The target is a conserved prokaryotic protein from Sulfolobus acidocaldarius. Its site is a largely helical surface, crossed by loops, that mixes hydrophobic patches with charged side chains. The binder is a 65-residue minibinder. All structures and outcomes here are computed, not measured, and the predicted effects on binding may be mistaken.

Target sequence: MAQLEAKEIEILRLLSTLYKQLHKEATRELGNELLPLDVGILNAISKGVNSPVKLAHTFGVSKSAITYAVDRLERRGYVLRVRSERDRRAITLQITDQGKQLLKRIEELYVTLVRRKLSVLSEEELNTLLSISTKLVERNKLTPVED

Starting binder sequence: MTLKERIQKELSEKNEAADKKVAEQEKIIRENYGDEEAFKRIDKLKMDVYYDLQIEQIVFFLLFN

Co-folded model of the target and the binder:
């Protein structure tokens, strides 16, 4: 039990390290100091998850964490706060053209950086990683809206 | 307690500690600097304190949801 738990925790730590490396390199290339949640929220808003409540649920974080990220995104010109016409107490979030351009540039950088990261793998290792990753994705049949 | 619940608890505790640290340092910064300089320092403080924690939160959410 402790041995199995240690492996799962180590995998979580290693994946977090890889994601941190990817995010840091991408944002450094852009000359932008964005927090990881800033990028995730901006991406979610671009795909129609446009309320603070929905964002908090999507990412499993507090509403105050969402507020801090939205404040940063708005100050940088990537997001606008708009009061909902259906419910005047509700705020909806809109991505700006600058925000869309940022996401497109980040996505392009991610592709390049992921390719570089994977280049250290043999063909056999790459096939194994693909097989494992496919298994993990198929257990979660919720596909992000990417097309 | 499941592994998911243990990690959620650890992340919650780290967030509370980070929030407390930021609040304490934010107060000191505002007492010692003018508005514009204080803002820059607080923004950097939040970057330094929250960055790794947010990485962990996002990866945890993706793996367990």
């Amino acid at each position: 039990m402790a041995q199995l738990e240690a492996k799962e925790i180590e995998i979580l730590r290693l994946l977090s390290t890889l994601y941190k490396q990817l995010h840091k390199e991408a944002t450094r290339e852009l000359g932008n100091e964005l927090l990881p949640l800033d990028v995730g929220i901006l991406n979610a808003i671009s795909k129609g998850v446009n309320s603070p409540v929905k964002l908090a649920h999507t990412f499993g974080v507090s509403k105050s964490a969402i507020t801090y990220a939205v404040d940063r995104l708005e100050r940088r010109g990537y997001v606008l706060r708009v009061r909902s016409e259906r419910d005047r107490r509700a705020i909806t979030l809109q991505i700006t053209d600058q925000g869309k351009q940022l996401l497109k540039r980040i996505e392009e950088l991610y592709v390049t950086l992921v390719r570089r990261k994977l280049s250290v793998l043999s063909e056999e290792e790459l096939n194994t990683l693909l097989s494992i990753s496919t298994k993990l994705v198929e257990r979660n049949k919720l596909t992000p809206v990417e097309d | 307690m499941t592994l998911k619940e243990r990690i959620q608890k650890e992340l919650s505790e780290k967030n509370e500690a980070a929030d407390k640290k930021v609040a304490e340092q934010e107060k000191i910064i505002r007492e010692n600097y003018g508005d514009e300089e204080a803002f820059k320092r607080i923004d950097k403080l939040k970057m330094d304190v929250y960055y790794d924690l947010q990485i962990e939160q996002i990866v945890f959410f993706l793996l367990f949801n």

At the outset, the binder's first helix meets target Glu5, Glu8, Ile9 and Leu12. Its second helix supplies most of the interface, reaching from target Arg72, Arg75 and Arg76, across the Glu33 to Leu37 segment, to Tyr19, Leu15 and Leu12. Each round is judged against the incumbent, the best design up to that point.

Round 1 combines I58H and F60Y in the second helix, and predicted binding goes down. Binder Ile58 originally rests against target Tyr19 and Pro36, while Phe60 only grazes target Leu12. The variant has no reliably modelled placement. Both replacements add polarity near hydrophobic surface, a plausible cost that cannot be assigned to either alone.

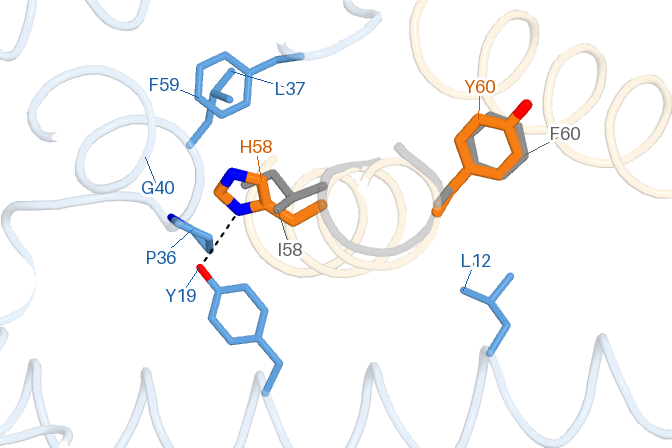
I58H and F60Y near target Leu12, Tyr19 and Pro36, with old side chains in gray, new ones in orange and target residues in blue. Dashes in these pictures mark polar contacts in a single prediction; only those that persist from model to model count as bonds in the text.

In round 2, F39N, also in the second helix, seems to leave modelled complex formation unaffected. Binder Phe39 lies against target Arg75, whereas the smaller, polar Asn39 finds no lasting partner. Binder Asp43 gains a salt bridge to Arg75, which may compensate. The starting design remains the incumbent.

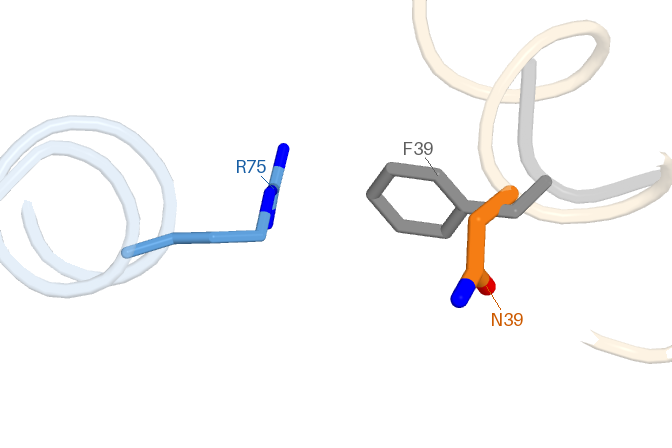
F39N beside target Arg75.

Round 3 pairs Q54E with I58F, and the variant performs worse than the incumbent in the predictions. Binder Gln54, in the second helix, fits against target Leu35, Pro36 and Leu37 and hydrogen bonds to the Leu37 backbone. The variant cannot be placed with confidence. Glutamate brings charge to a nonpolar patch and phenylalanine adds bulk near target Tyr19, so either could be responsible.

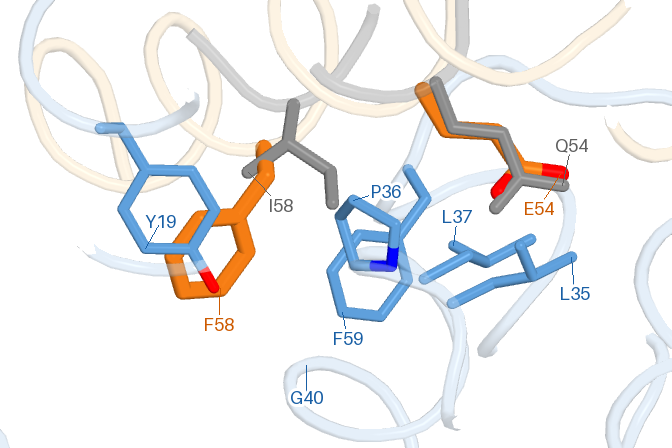
Q54E and I58F near target Tyr19, Leu35, Pro36 and Leu37.

The I55Q variant of round 4 is expected to bind less tightly than the incumbent. Binder Ile55 sits in the second helix among target Ser16, Tyr19, Lys20 and Pro36. With glutamine there, no dependable complex emerges, suggesting that this hollow suits a hydrophobic side chain better than an amide that needs hydrogen-bond partners.

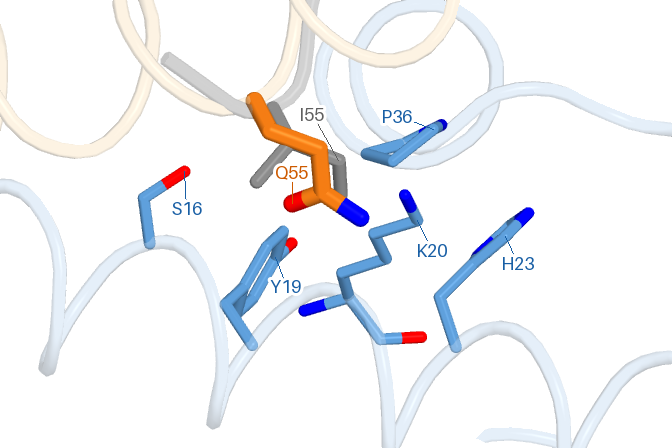
I55Q among target Ser16, Tyr19, Lys20 and Pro36.

Round 5 introduces F39W and K46Q in the second helix, together a predicted improvement over the incumbent. Binder Trp39 keeps the contact with target Arg75. Lys46 only brushes target Leu35 and Tyr68, but Gln46 settles against Tyr68. In the binder's first helix, Asp19 gains a hydrogen bond to target Ser62, and Val22 reaches Tyr68. A broader ring and the removal of positive charge near the target's arginines could each help. Both replacements are carried forward.

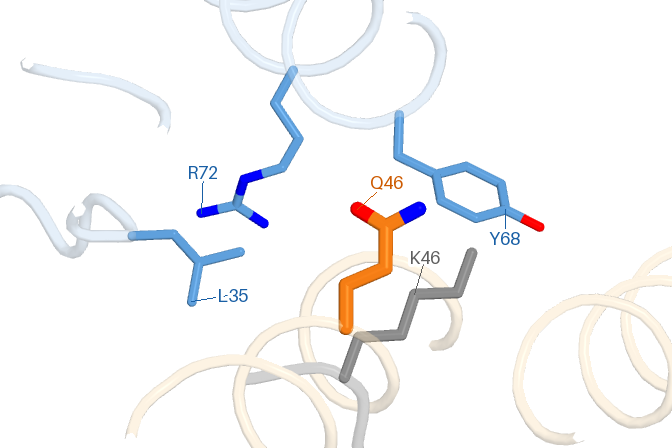
K46Q near target Leu35, Tyr68 and Arg72.

Round 6 tests Q54L, and predicted binding drops sharply. The binder's fit against target Leu35, Pro36 and Leu37 gives way to an uncertain placement. Leucine is hydrophobic like those neighbours but cannot reproduce glutamine's hydrogen bond to the Leu37 backbone. Because this replacement stands alone, it suggests that nonpolar contact is not enough here.

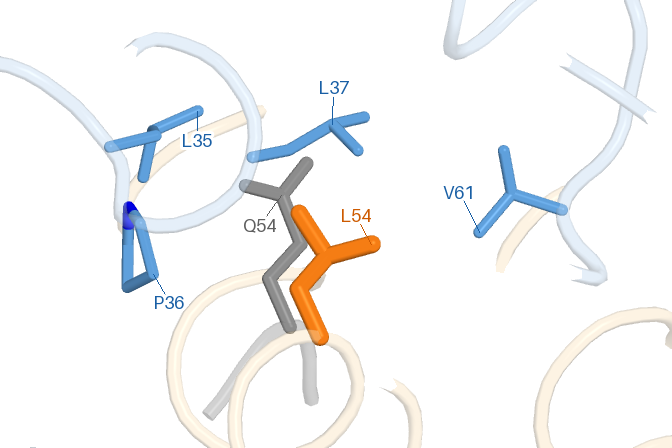
Q54L near target Leu35, Pro36 and Leu37.

Relative to the incumbent, F61M in round 7 seems to favor complex formation in the model. Near the end of the second helix, binder Phe61 by now leans on target Thr58, whereas Met61 lies against Phe59. A flexible hydrophobic chain may follow this surface more readily than a rigid ring. This variant becomes the incumbent.

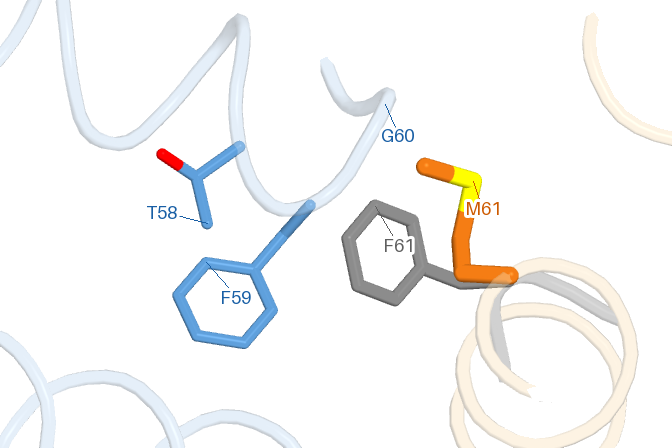
F61M beside target Thr58, Phe59 and Gly60.

In round 8, the variant with D43E and Q54T is computed to perform worse than the incumbent. In the second helix, binder Asp43 forms salt bridges with target Arg72 and Arg76; Glu43 keeps the Arg76 bridge but merely touches Arg72. The short Thr54 contacts only target Leu37, without the backbone hydrogen bond. Binder Tyr50 also leaves target Leu35, although Gln57 gains contact with target Gly60. Both replacements give up a polar interaction, and either may contribute.

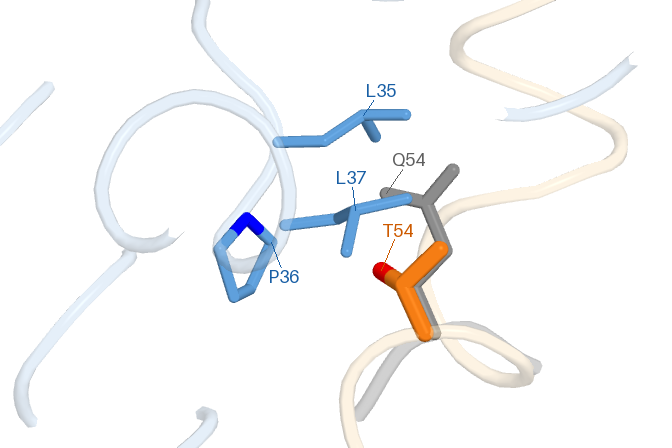
Q54T near target Leu35, Pro36 and Leu37.

Round 9 combines Y51R and I58Y in the second helix, with weaker predicted binding than the incumbent. Binder Tyr51 spans target Lys20, His23, Leu35 and Pro36, but Arg51 retains only His23. Tyr58 preserves the contacts with target Tyr19 and Pro36 and adds hydrogen bonds to the Pro36 and Leu37 backbone. Lost packing and a positive charge near Lys20 make Y51R the likelier cause, though it is not tested alone.

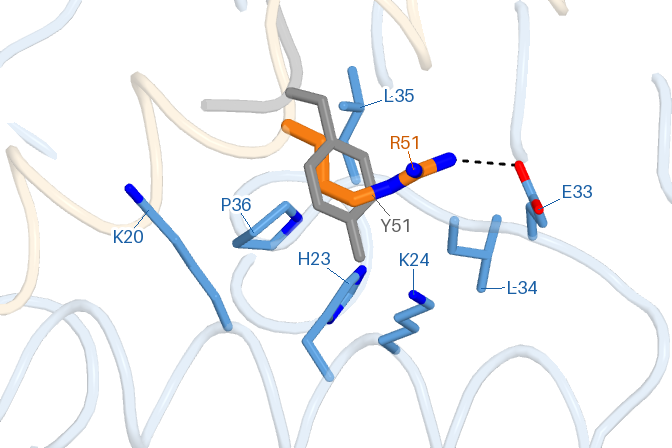
Y51R near target Lys20, His23, Leu35 and Pro36.

Round 10 brings V22T in the first helix, a step backward in predicted binding. Binder Val22 rests on target Tyr68, while Thr22 holds no consistent contact. Binder Tyr50 loses Tyr68 as well, although Glu26 moves against it. Since threonine and valine are similar in size, exchanging a methyl for a hydroxyl probably loosens the hydrophobic cluster around this ring.

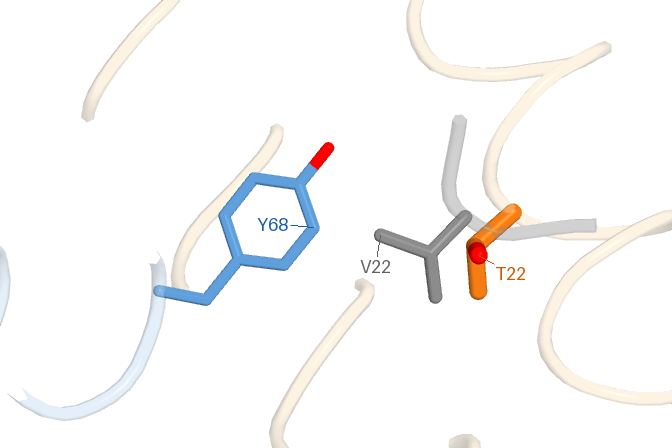
V22T beside target Tyr68.

With Q54K and F64M in round 11, predicted binding falls steeply. Binder Phe64, at the end of the second helix, scarcely reaches target Arg139, whereas Gln54 is closely engaged with target Leu35 to Leu37. The variant has no trustworthy placement. A charged lysine on that nonpolar patch is the more plausible culprit, but an effect of F64M cannot be excluded.

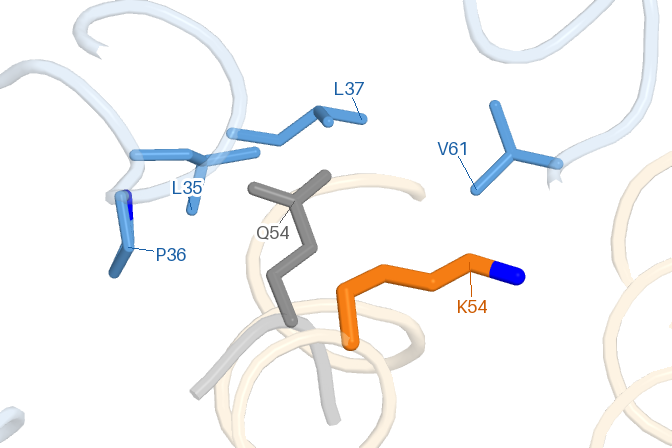
Q54K near target Leu35, Pro36 and Leu37.

In round 12, I42L seems to favor modelled complex formation relative to the incumbent. Neither isoleucine nor leucine at this second-helix position touches the target consistently, although binder Glu26 gains contact with target Tyr68. Direct contacts do not explain the gain; leucine's greater helix preference or altered packing within the binder might. The replacement is kept.

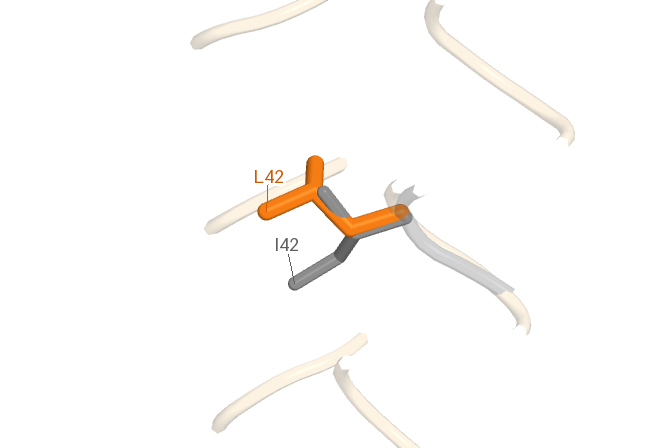
I42L, with no target residue close enough to be drawn.

The D19T variant of round 13 performs far worse than the incumbent in the predictions. Binder Asp19 hydrogen bonds from the first helix to target Ser62, whereas Thr19 only skims Ser62 and Ser64. Binder Gln57 also loses contact with target Val61. The carboxylate appears to secure the binder against this loop in a way that threonine's hydroxyl does not.

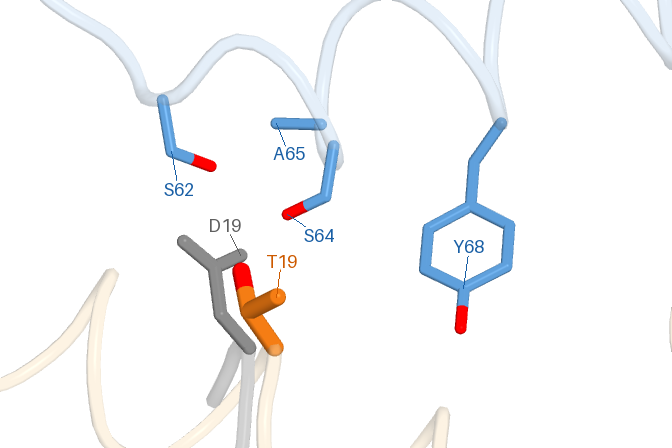
D19T near target Ser62 and Ser64.

In round 14, the E26A variant is expected to bind about as tightly as the incumbent. Binder Glu26, in the first helix, touches and hydrogen bonds to target Tyr68, and Ala26 does neither. Binder Glu36 gains a salt bridge with target Arg75. The lost interaction may be worth little or may be offset by the new one. Glu26 is retained.

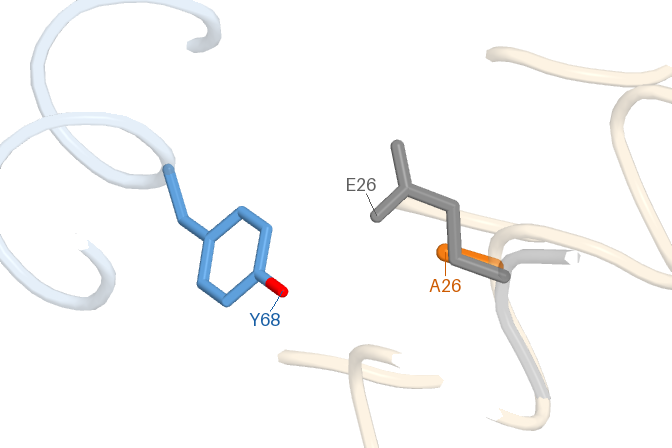
E26A beside target Tyr68.

Round 15 pairs L3I with Y51L, a predicted setback from the incumbent. In the first helix, binder Leu3 touches target Glu5, Glu8 and Ile9, but Ile3 reaches only Ile9. Leu51 keeps target Leu35 and Pro36 while giving up Lys20 and His23. Binder Gln57 loses its hold on target Gly60 and Val61, and Met61 leaves target Phe59. These losses apparently outweigh a new salt bridge from binder Glu36 to target Arg75, though the two replacements cannot be separated.

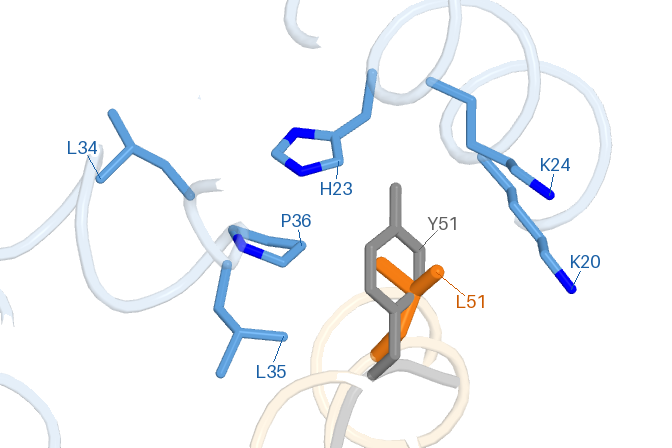
Y51L near target Lys20, His23, Leu35 and Pro36.

With L3R and M47Y in round 16, predicted binding stays roughly level. Binder Arg3 trades leucine's packing for a salt bridge with target Glu5. In the second helix, Met47 covers target Glu33, Leu34 and Leu35, and Tyr47 keeps all but Leu34. Binder Asp43 gains a backbone hydrogen bond with target Arg72, while Ile7 loses target Leu12. Gains and losses may cancel, and neither replacement is adopted.

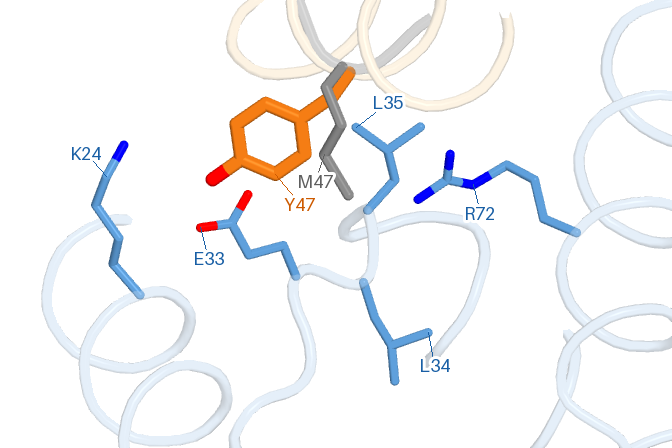
M47Y near target Glu33, Leu34 and Leu35.

In round 17, I7A seems to disfavor modelled complex formation relative to the incumbent. Binder Ile7, in the first helix, lies against target Leu12, with which Ala7 keeps no stable contact. Binder Gln57 also loses its hydrogen bond to the backbone of target Gly60. Alanine is probably too short to cover this hydrophobic patch.

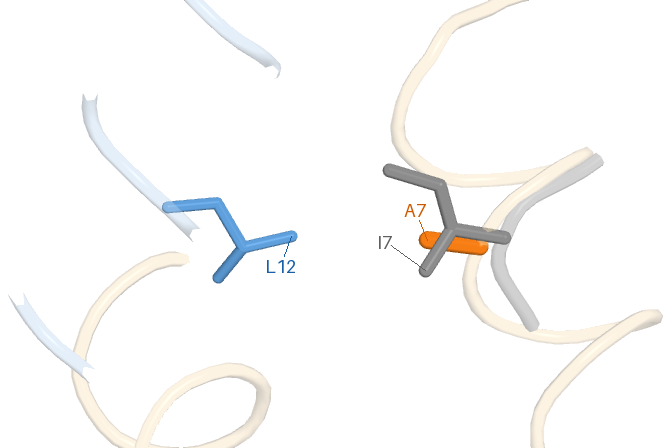
I7A beside target Leu12.

The best design overall is that of round 12, carrying F39W, I42L, K46Q and F61M. It is predicted to bind far better than the starting design, and its interface is modelled with confidence.

Final binder sequence: MTLKERIQKELSEKNEAADKKVAEQEKIIRENYGDEEAWKRLDKLQMDVYYDLQIEQIVFMLLFN

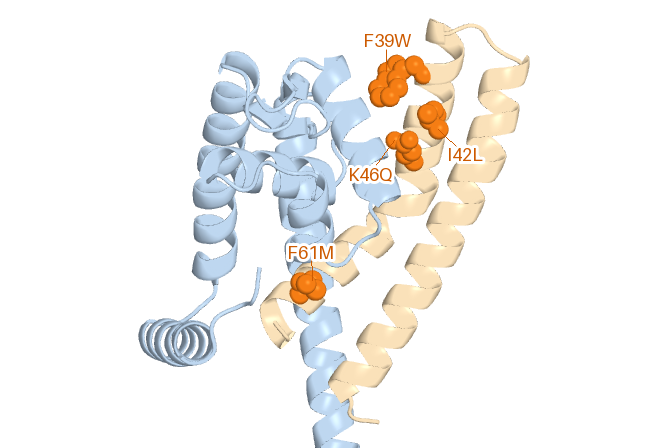
The whole final complex, with the target in pale blue, the binder in pale orange and side chains that differ from the start as orange spheres.

For this target, the predictions favor a hydrophobic interface held by precisely placed polar groups. The clearest polar anchors are binder Gln54, a neutral amide reaching the backbone of target Leu37, and binder Asp19, a carboxylate paired with target Ser62. Nonpolar side chains are favored at binder Ile55 by target Tyr19 and Pro36, at Val22 by target Tyr68, and at Ile7 by target Leu12. Binder Tyr51, Ile58 and Asp43 are also worth keeping, as a broad ring, a branched hydrophobe and a partner for the target's arginines, although that evidence comes only from paired replacements.

The predictions further favor flexible Met61 against target Phe59, Leu42 away from the interface, and Trp39 together with Gln46. Binder position 26 appears tolerant, as does 39 in the starting design. The changes to avoid are replacing Gln54 or Asp19, adding polarity at 22 or 55, and trimming Ile7 to alanine.